# Antibody substitutions at the surface of an HMA domain

Our target is an HMA domain-containing protein from Pseudomonadota: MKFHVPDMSCGHCTAAITKEIAVLDPAAKVSTDLDARTVEVTTSQTDGAVIEAIKSAGYEAAPI

Our starting binder is an antibody Fv: VH: QVQLVQSGAEVKKPGSSVKVSCKASGYTFTDYMYSWVRQAPGQGLEYLGIIDPDIGYTNYNEKFKGRVTITADKSTSTAYMELSSLRSEDTAVYYCARIPYTPGPRYEGFDVWGQGTMVTVSS VL: DVVMTQSPLSLPVTLGQPASISCRSSQSIVNSRGHTFLYWFQQRPGQSPRRLIYEVSNRASGVPDRFSGSGSGTDFTLKISRVEAEDVGVYYCMQGYQDPFTFGQGTKLEIK

The predicted pose of the binder on its target:
């Protein structure tokens, strides 16, 4: 699953987002792209659960 | 007492590598992220990268990508920075600094800094 | 990279007088929620940097209230209302919005 995260501009942002997704699912695989401002997640969790985890890190996310 | 204590000064030859340590005390190491910043003699500050030791996540300044490696050892509460293929222009004081993690869009920046480690690269 | 430009680069001040340091960013450092990622650090002679101000105007714990930060958009200011001898050092602004994090050139404050 892939999300656009418009405020993900730096390594602090990507670290915070990755950390909250790991709290949701420790087995999740997370890939971030600062240029595209996208997060790709491999998880058994739902899209909605991942969006809430990204929101817990302080960022809005939209499925793409 | 909250502090970051860095390893001692190093003198290195061009083409070699250096690894600087940053030991945390007085708080829970994995509650923070760690950054490395350097300062060449008489110059300003330059950001190198960041690590979240809780999850092993790293991100590097593209200027140093391929030469810098940032690691952490949770069992010793220690962050490390290794810089390879050293050149004379890498002569600098290297600082570690911690970043508070709080969920939310705001962060408080580098709140505690190590004492710095002088790395001199000369032939 | 976001370029942070400080002025002046050298600032001689008489004890007890105010001081003001300007910092400008080459592009916006504001996120979509309106948070501005501008930080100020002090480096006393022979010491490591110390955080003074985070997110434009928030004074860090233990920083005297004679230090204040202000600004918006791309134009920011650090003020010291009454300079004391312990304020000697170099002051840096930093943006923490866009990778890589970048610092201004520094402003050296000296007592004349």
């Amino acid at each position: 699953m892939k999300f656009h995260v418009p405020d993900m501009s730096c390594g602090h942002c990507t670290a915070a987002i990755t950390k909250e997704i790991a709290v949701l699912d420790p087995a999740a695989k997370v890939s971030t792209d600062l240029d595209a401002r996208t997060v790709e997640v491999t998880t058994s969790q739902t899209d909605g659960a991942v969006i809430e985890a990204i929101k817990s890190a302080g960022y809005e996310a939209a499925p793409i | 007492q909250v502090q970051l204590v860095q390893s001692g000064a190093e003198v290195k030859k061009p083409g070699s590598s250096v690894k600087v340590s940053c030991k945390a005390s007085g708080y829970t190491f994995t509650d923070y992220m760690y950054s490395w910043v350097r300062q060449a003699p008489g110059q300003g500050l330059e950001y190198l990268g960041i690590i979240d030791p809780d999850i092993g996540y790293t991100n590097y300044n593209e200027k140093f990508k391929g030469r810098v490696t940032i690691t952490a050892d949770k069992s010793t509460s220690t962050a490390y920075m290794e810089l390879s293929s050293l050149r004379s222009e890498d002569t600098a004081v290297y600082y570690c600094a911690r970043i508070p993690y709080t969920p939310g869009p705001r962060y408080e920046g580098f709140d505690v800094w190590g004492q710095g480690t002088m790395v001199t690269v000369s032939s | 990279d976001v370029v942070m430009t400080q002025s002046p680069l050298s600032l001689p001040v008489t004890l007890g007088q105010p001081a003001s340091i300007s910092c400008r960013s080459s592009q916006s450092i504001v996120n979509s929620r309106g948070h501005t990622f501008l930080y100020w650090f002090q480096q006393r002679p022979g010491q490591s940097p110390r955080r003074l101000i985070y997110e434009v105007s928030n004074r860090a714990s233990g920083v005297p209230d004679r230090f204040s930060g202000s600004g918006s958009g791309t134009d920011f200011t650090l003020k010291i209302s009454r300079v004391e001898a312990e304020d000697v050092g170099v002051y840096y602004c930093m943006q923490g919005y866009q990778d890589p994090f970048t610092f201004g050139q520094g402003t050296k404050l000296e007592i004349k």

Binder residues carry H: or L: for the heavy or light chain, target residues have no prefix, and numbering is sequential along each chain. Every structure and binding outcome here comes from computational prediction rather than measurement.

Let's begin with the site. The heavy chain lies against a target helix that presents His12, Ala15 and Lys19. The light chain meets the preceding loop, around Asp7, Ser9 and Cys10, and both chains reach toward Gly58. Each trial modifies the best design so far, which we call the parent.

## Trial 1

The form with H:Ile50→Val and L:Tyr97→Gln is predicted to grip the target about as tightly as the parent. The shorter valine leaves His12, which H:Met33 now contacts. Glutamine gives up tyrosine's packing against Ser9 but keeps the backbone hydrogen bond, which needs no ring. We keep the starting design.

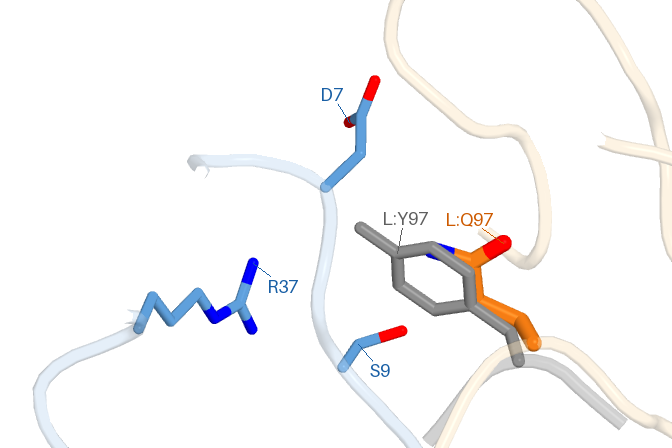
L:Tyr97→Gln, with the old side chain gray, the new one orange, and target Asp7, Ser9 and Arg37 blue. Throughout, dashed lines are the polar contacts of just the one model drawn; a bond that most other predictions lack is treated as absent in the text.

## Trial 2

H:Thr30→Trp with L:Asp99→Met, compared with the parent, is predicted to reduce affinity. In the parent, H:Thr30 has no consistent target contact, while L:Asp99 rests against Cys10 and Leu34 and hydrogen-bonds to the backbones of Ser9 and Gly11. The variant cannot be placed reliably, so its contacts are unknown.

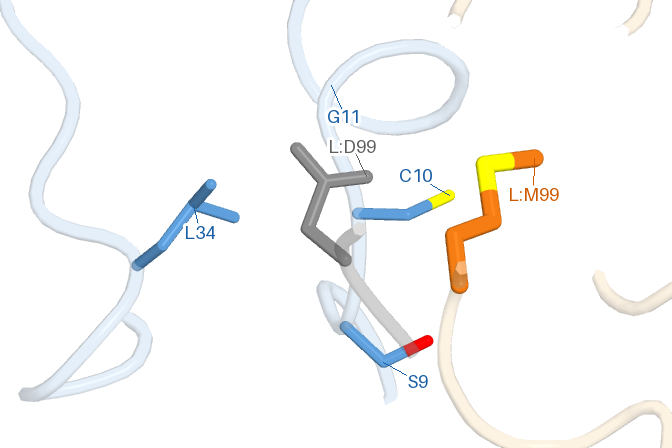
L:Asp99→Met with target Ser9, Cys10, Gly11 and Leu34.

## Trial 3

Next to the parent, the L:Asp99→Tyr variant is expected to bind worse. Its placement is again uncertain, but this time a single substitution is responsible. Perhaps a bulky ring cannot fit where aspartate approaches the Gly11 backbone.

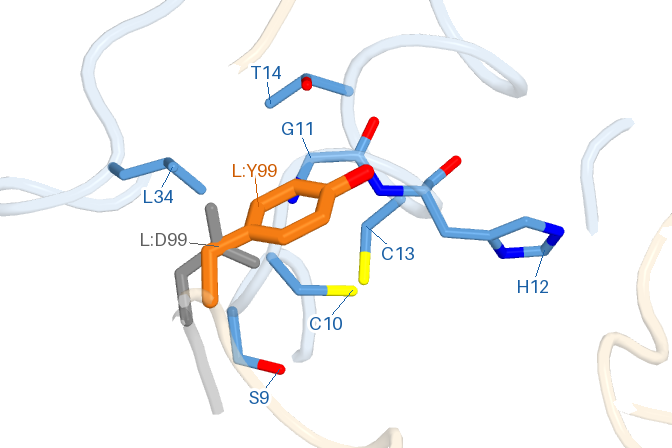
L:Asp99→Tyr laid onto the parent's pose, with target Ser9 through Thr14 and Leu34.

## Trial 4

For L:Ser32→Thr with L:Phe101→His, the prediction is a large improvement. Threonine keeps serine's hydrogen bonds to Asp7 and adds packing there, plausibly through its extra methyl group. Histidine only grazes Cys10, where phenylalanine sat snugly. We cannot divide the credit, and both substitutions enter the new parent.

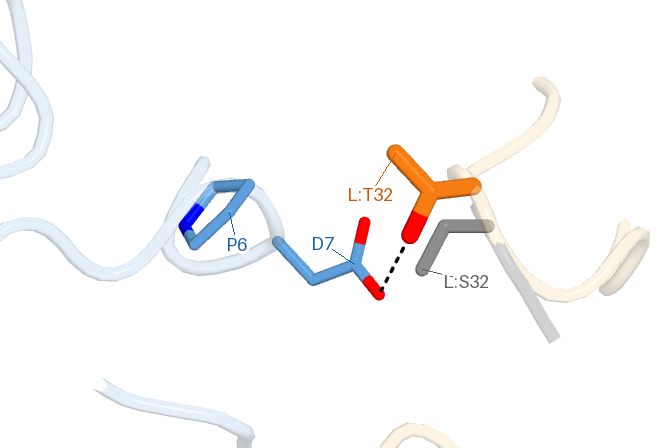
L:Ser32→Thr with target Pro6 and Asp7.

## Trial 5

The form with H:Arg106→Glu and L:Asp99→Val is predicted to grip less tightly than the parent. H:106 reverses charge but still only brushes His12. Valine preserves aspartate's packing and the Ser9 backbone bond, yet has no side-chain oxygen for Gly11. That lost bond may matter, as may the charge changes.

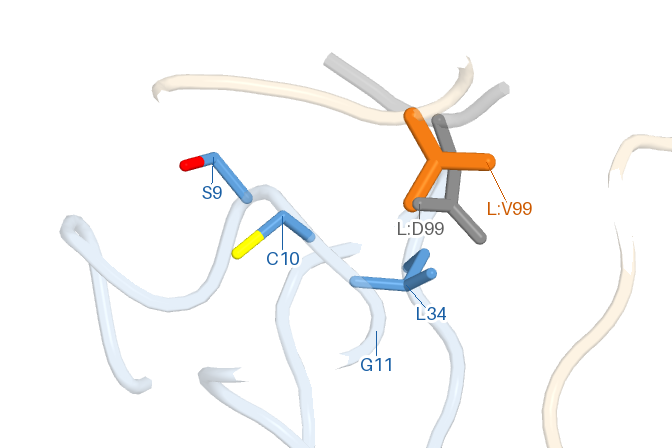
L:Asp99→Val with target Ser9, Cys10, Gly11 and Leu34.

## Trial 6

L:Gly96→Gln, compared with the parent, is predicted to reduce affinity. Glycine scarcely reaches Cys10, whereas glutamine hydrogen-bonds to His12. However, L:Asp99 loses contact with Leu34, suggesting that the added side chain disturbs their shared loop, CDR-L3.

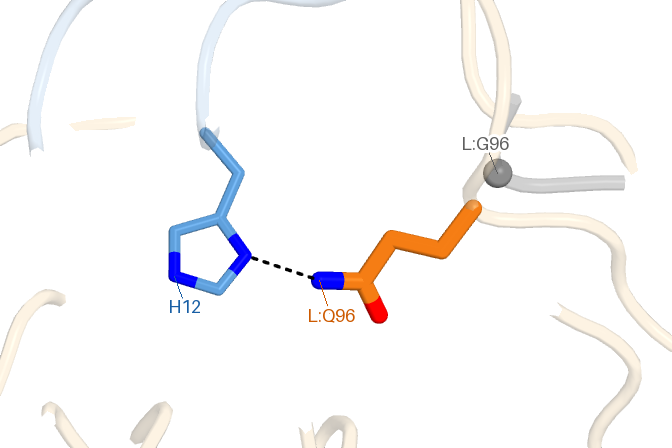
L:Gly96→Gln with target His12.

## Trial 7

Next to the parent, the variant with H:Tyr107→Leu and L:Gly96→Asp is expected to bind far worse. Leucine loses tyrosine's contact with His12. The aspartate meets His12 through packing and a backbone hydrogen bond, and H:Arg106 and L:His101 engage it too. Apparently these additions cannot offset losing the ring, the glycine, or both.

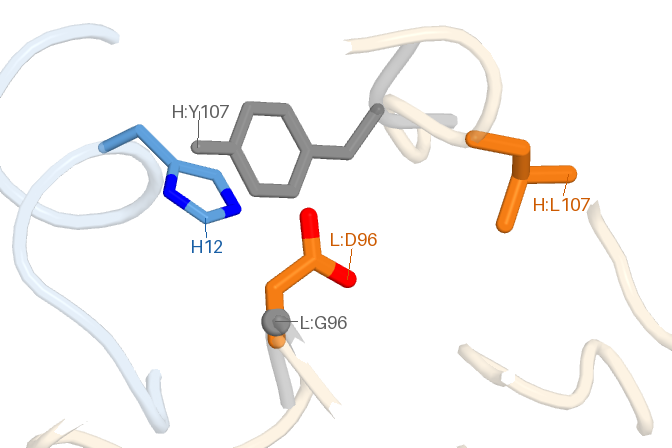
L:Gly96→Asp and H:Tyr107→Leu with target His12.

## Trial 8

For L:Asn31→Arg with L:Arg33→His, the prediction is a roughly neutral change. The new arginine keeps asparagine's Asp7 contact and hydrogen-bonds to Tyr59 and the Gly58 backbone. Meanwhile, histidine gives up the salt bridge to Glu60. Gains and losses may cancel, and the parent stays.

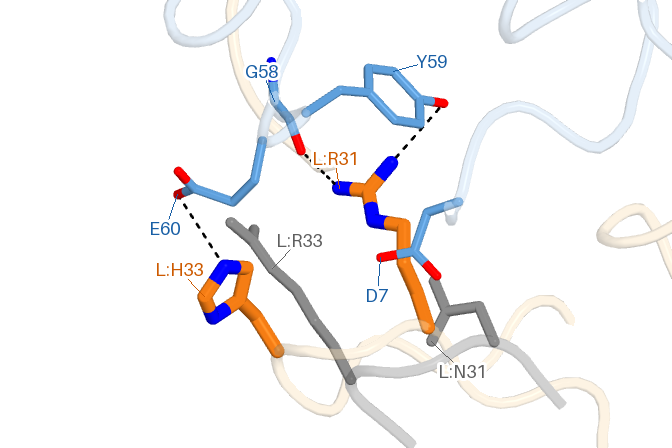
L:Asn31→Arg and L:Arg33→His with target Asp7, Gly58, Tyr59 and Glu60.

## Trial 9

The H:Asp52→Gly form is predicted to grip less tightly than the parent. This CDR-H2 aspartate forms a salt bridge with Lys19. Glycine makes no lasting contact, so the likely cost is an interaction removed with nothing in its place.

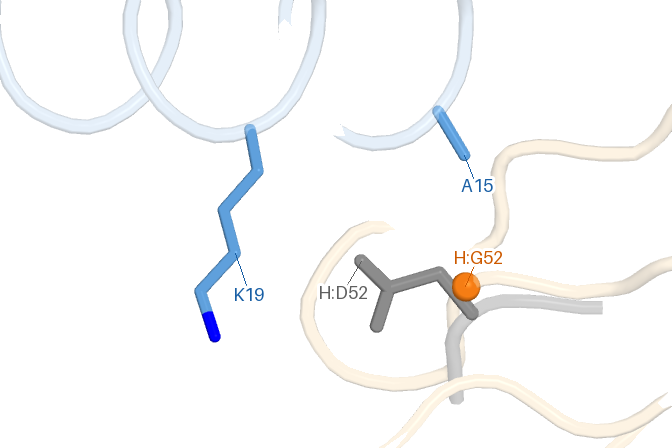
H:Asp52→Gly with target Ala15 and Lys19.

## Trial 10

H:Asp52→Leu, compared with the parent, is predicted to enhance affinity. The salt bridge disappears here too, but leucine nestles against Ala15 and Lys19. Remember that lysine has a long hydrocarbon stem: nonpolar packing can apparently more than replace this charge pair, while H:Asp54 still serves the charged tip. We carry leucine forward.

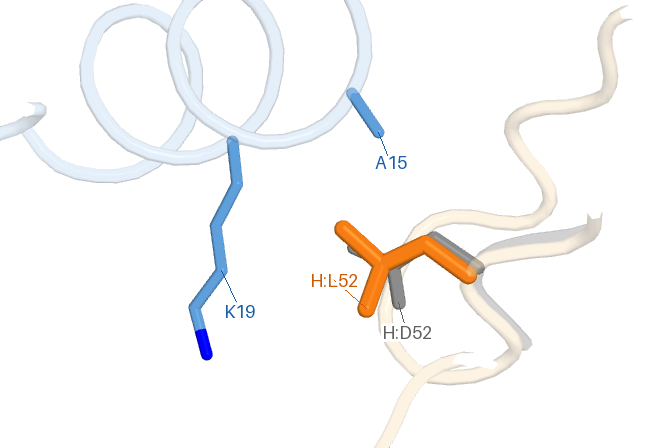
H:Asp52→Leu with target Ala15 and Lys19.

## Trial 11

Next to the parent, the variant with H:Leu52→Gln and L:Asp99→Ile is expected to bind far worse. Glutamine retains leucine's contacts with Ala15 and Lys19. Isoleucine lies against Cys10 and Gly11 but loses Leu34 and the hydrogen bonds to Ser9 and Gly11. That points toward L:99, without clearing the glutamine.

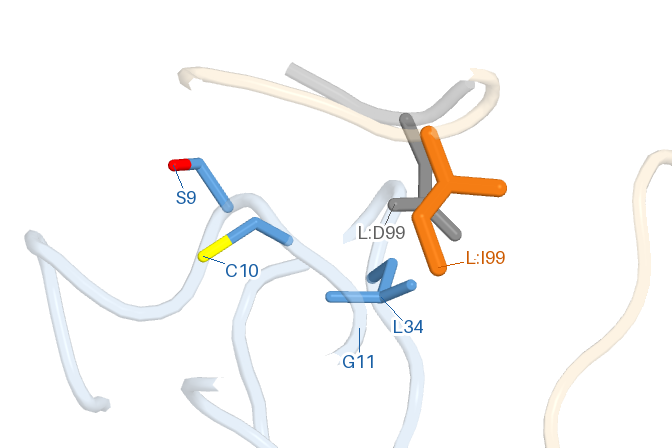
L:Asp99→Ile with target Ser9, Cys10, Gly11 and Leu34.

## Trial 12

For H:Tyr101→Phe, the prediction is an essentially neutral change. Removing the hydroxyl removes a hydrogen bond to Glu20, while the ring stays against Ala16 and Lys19. That bond seems to add little, perhaps because water can substitute. The parent keeps tyrosine.

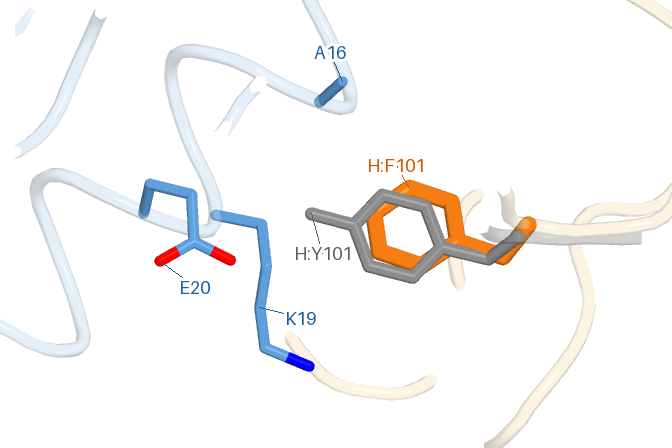
H:Tyr101→Phe with target Ala16, Lys19 and Glu20.

## Trial 13

The H:Tyr57→Leu form is predicted to grip less tightly than the parent. Leucine still meets Ala15 and Thr18 but loses both the packing and the hydrogen bond at Thr14. Elsewhere, H:Ile55 leaves Lys19 and L:Asp99 leaves Leu34, though H:Gly104 gains a backbone bond to Ser56. Tyrosine's reach probably helps seat the helix.

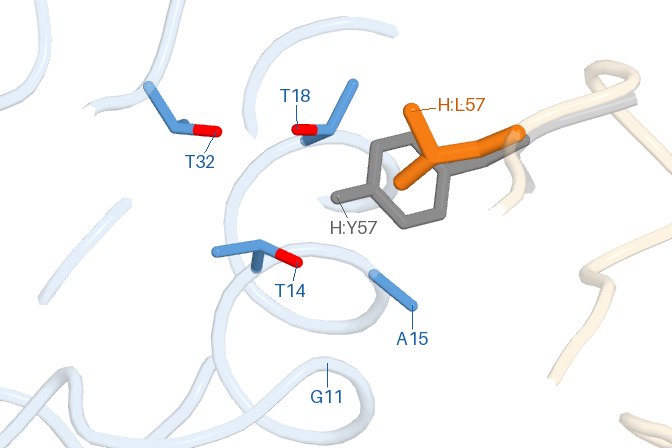
H:Tyr57→Leu with target Thr14, Ala15 and Thr18.

## Trial 14

H:Met33→Gln with L:Asp99→Asn, compared with the parent, is predicted to reduce affinity. Glutamine keeps methionine's His12 contact, and asparagine reproduces aspartate's contacts, so neither directly explains the result. The cost might lie in the missing charge, or in neighbours shifting: H:Ile50 leaves His12 and H:Tyr101 leaves Lys19.

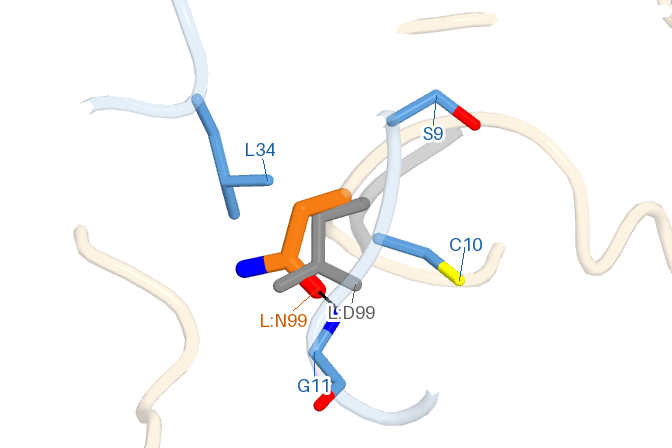
L:Asp99→Asn with target Ser9, Cys10, Gly11 and Leu34.

## Trial 15

Next to the parent, the H:Asp54→Glu variant is expected to bind about equally well. Both acids form a salt bridge with Lys19, and the longer glutamate adds packing there with no evident benefit. Either length seems adequate, and we keep aspartate.

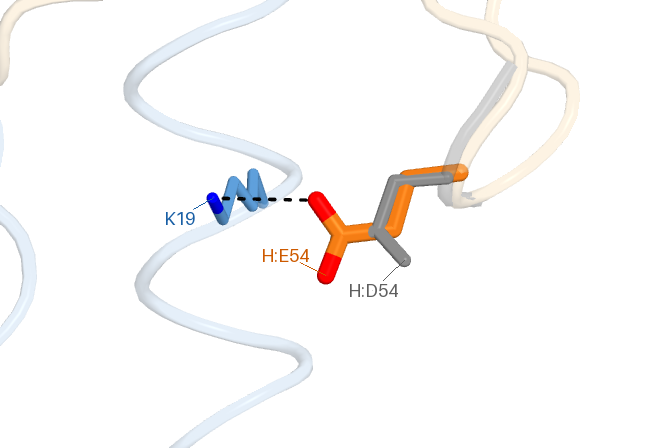
H:Asp54→Glu with target Lys19.

## Trial 16

For H:Gly104→Tyr, the prediction is an improvement. Glycine, in CDR-H3, offers only a backbone hydrogen bond to Ala57. Tyrosine preserves it and lays its ring against Asp7, Gly58 and Tyr59, probably helping by covering underused surface. It joins the parent.

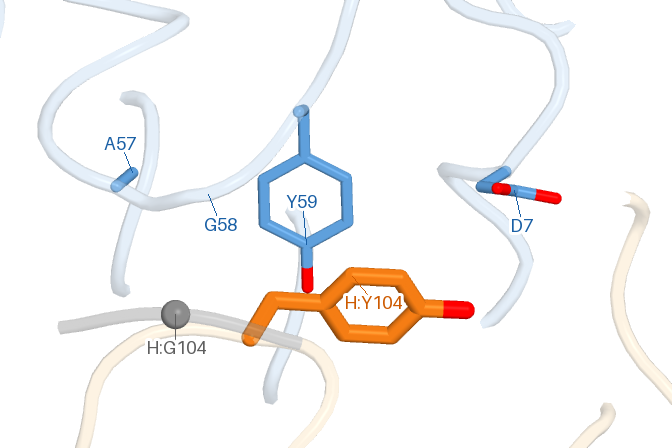
H:Gly104→Tyr with target Asp7, Ala57, Gly58 and Tyr59.

## Trial 17

The form with H:Leu52→Glu and L:Gln98→Phe is predicted to grip more tightly than the parent. Glutamate gives up leucine's Ala15 contact but combines packing and a salt bridge at Lys19, while H:Met33 picks up Ala15 and Ala16. Phenylalanine, like glutamine, only skims Ser9, Cys10 and Arg37. The contacts point toward glutamate, but neither substitution is tested alone. We keep both.

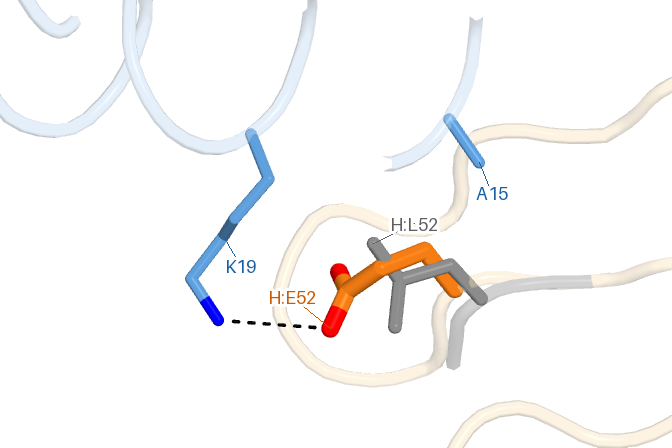
H:Leu52→Glu with target Ala15 and Lys19.

## What this target wants

Trial 17 gives our best design: VH: QVQLVQSGAEVKKPGSSVKVSCKASGYTFTDYMYSWVRQAPGQGLEYLGIIEPDIGYTNYNEKFKGRVTITADKSTSTAYMELSSLRSEDTAVYYCARIPYTPYPRYEGFDVWGQGTMVTVSS VL: DVVMTQSPLSLPVTLGQPASISCRSSQSIVNTRGHTFLYWFQQRPGQSPRRLIYEVSNRASGVPDRFSGSGSGTDFTLKISRVEAEDVGVYYCMQGYFDPHTFGQGTKLEIK

Relative to the start, it carries H:Asp52→Glu, H:Gly104→Tyr, L:Ser32→Thr, L:Gln98→Phe and L:Phe101→His. It is predicted to bind far better, with a confidently modelled interface.

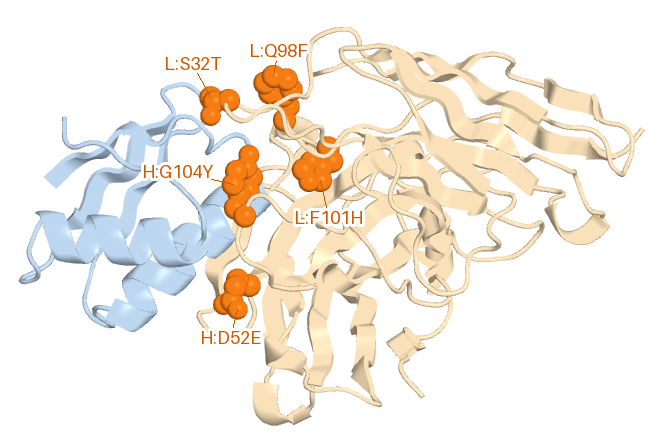
The final complex, target pale blue and binder pale orange, with side chains that differ from the start as orange spheres.

Along the helix, the predictions favor a side chain at H:52 that lies against Lys19: leucine, or glutamate as tested alongside L:Phe98. Either acid serves at H:54, and either tyrosine or phenylalanine at H:101, while H:57 prefers tyrosine to leucine.

At the loops, they favor tyrosine at H:104 and the pairing of L:Thr32, beside Asp7, with L:His101, beside Cys10. They also favor a small acid, aspartate, at L:99 near the Gly11 backbone. Every variant replacing it fares worse, although only tyrosine is tested alone.

Finally, the predictions argue against stripping H:52 to glycine, enlarging L:Gly96 and, less certainly, removing the H:Tyr107 ring from His12. A new contact seems most useful when it leaves the surrounding fit intact.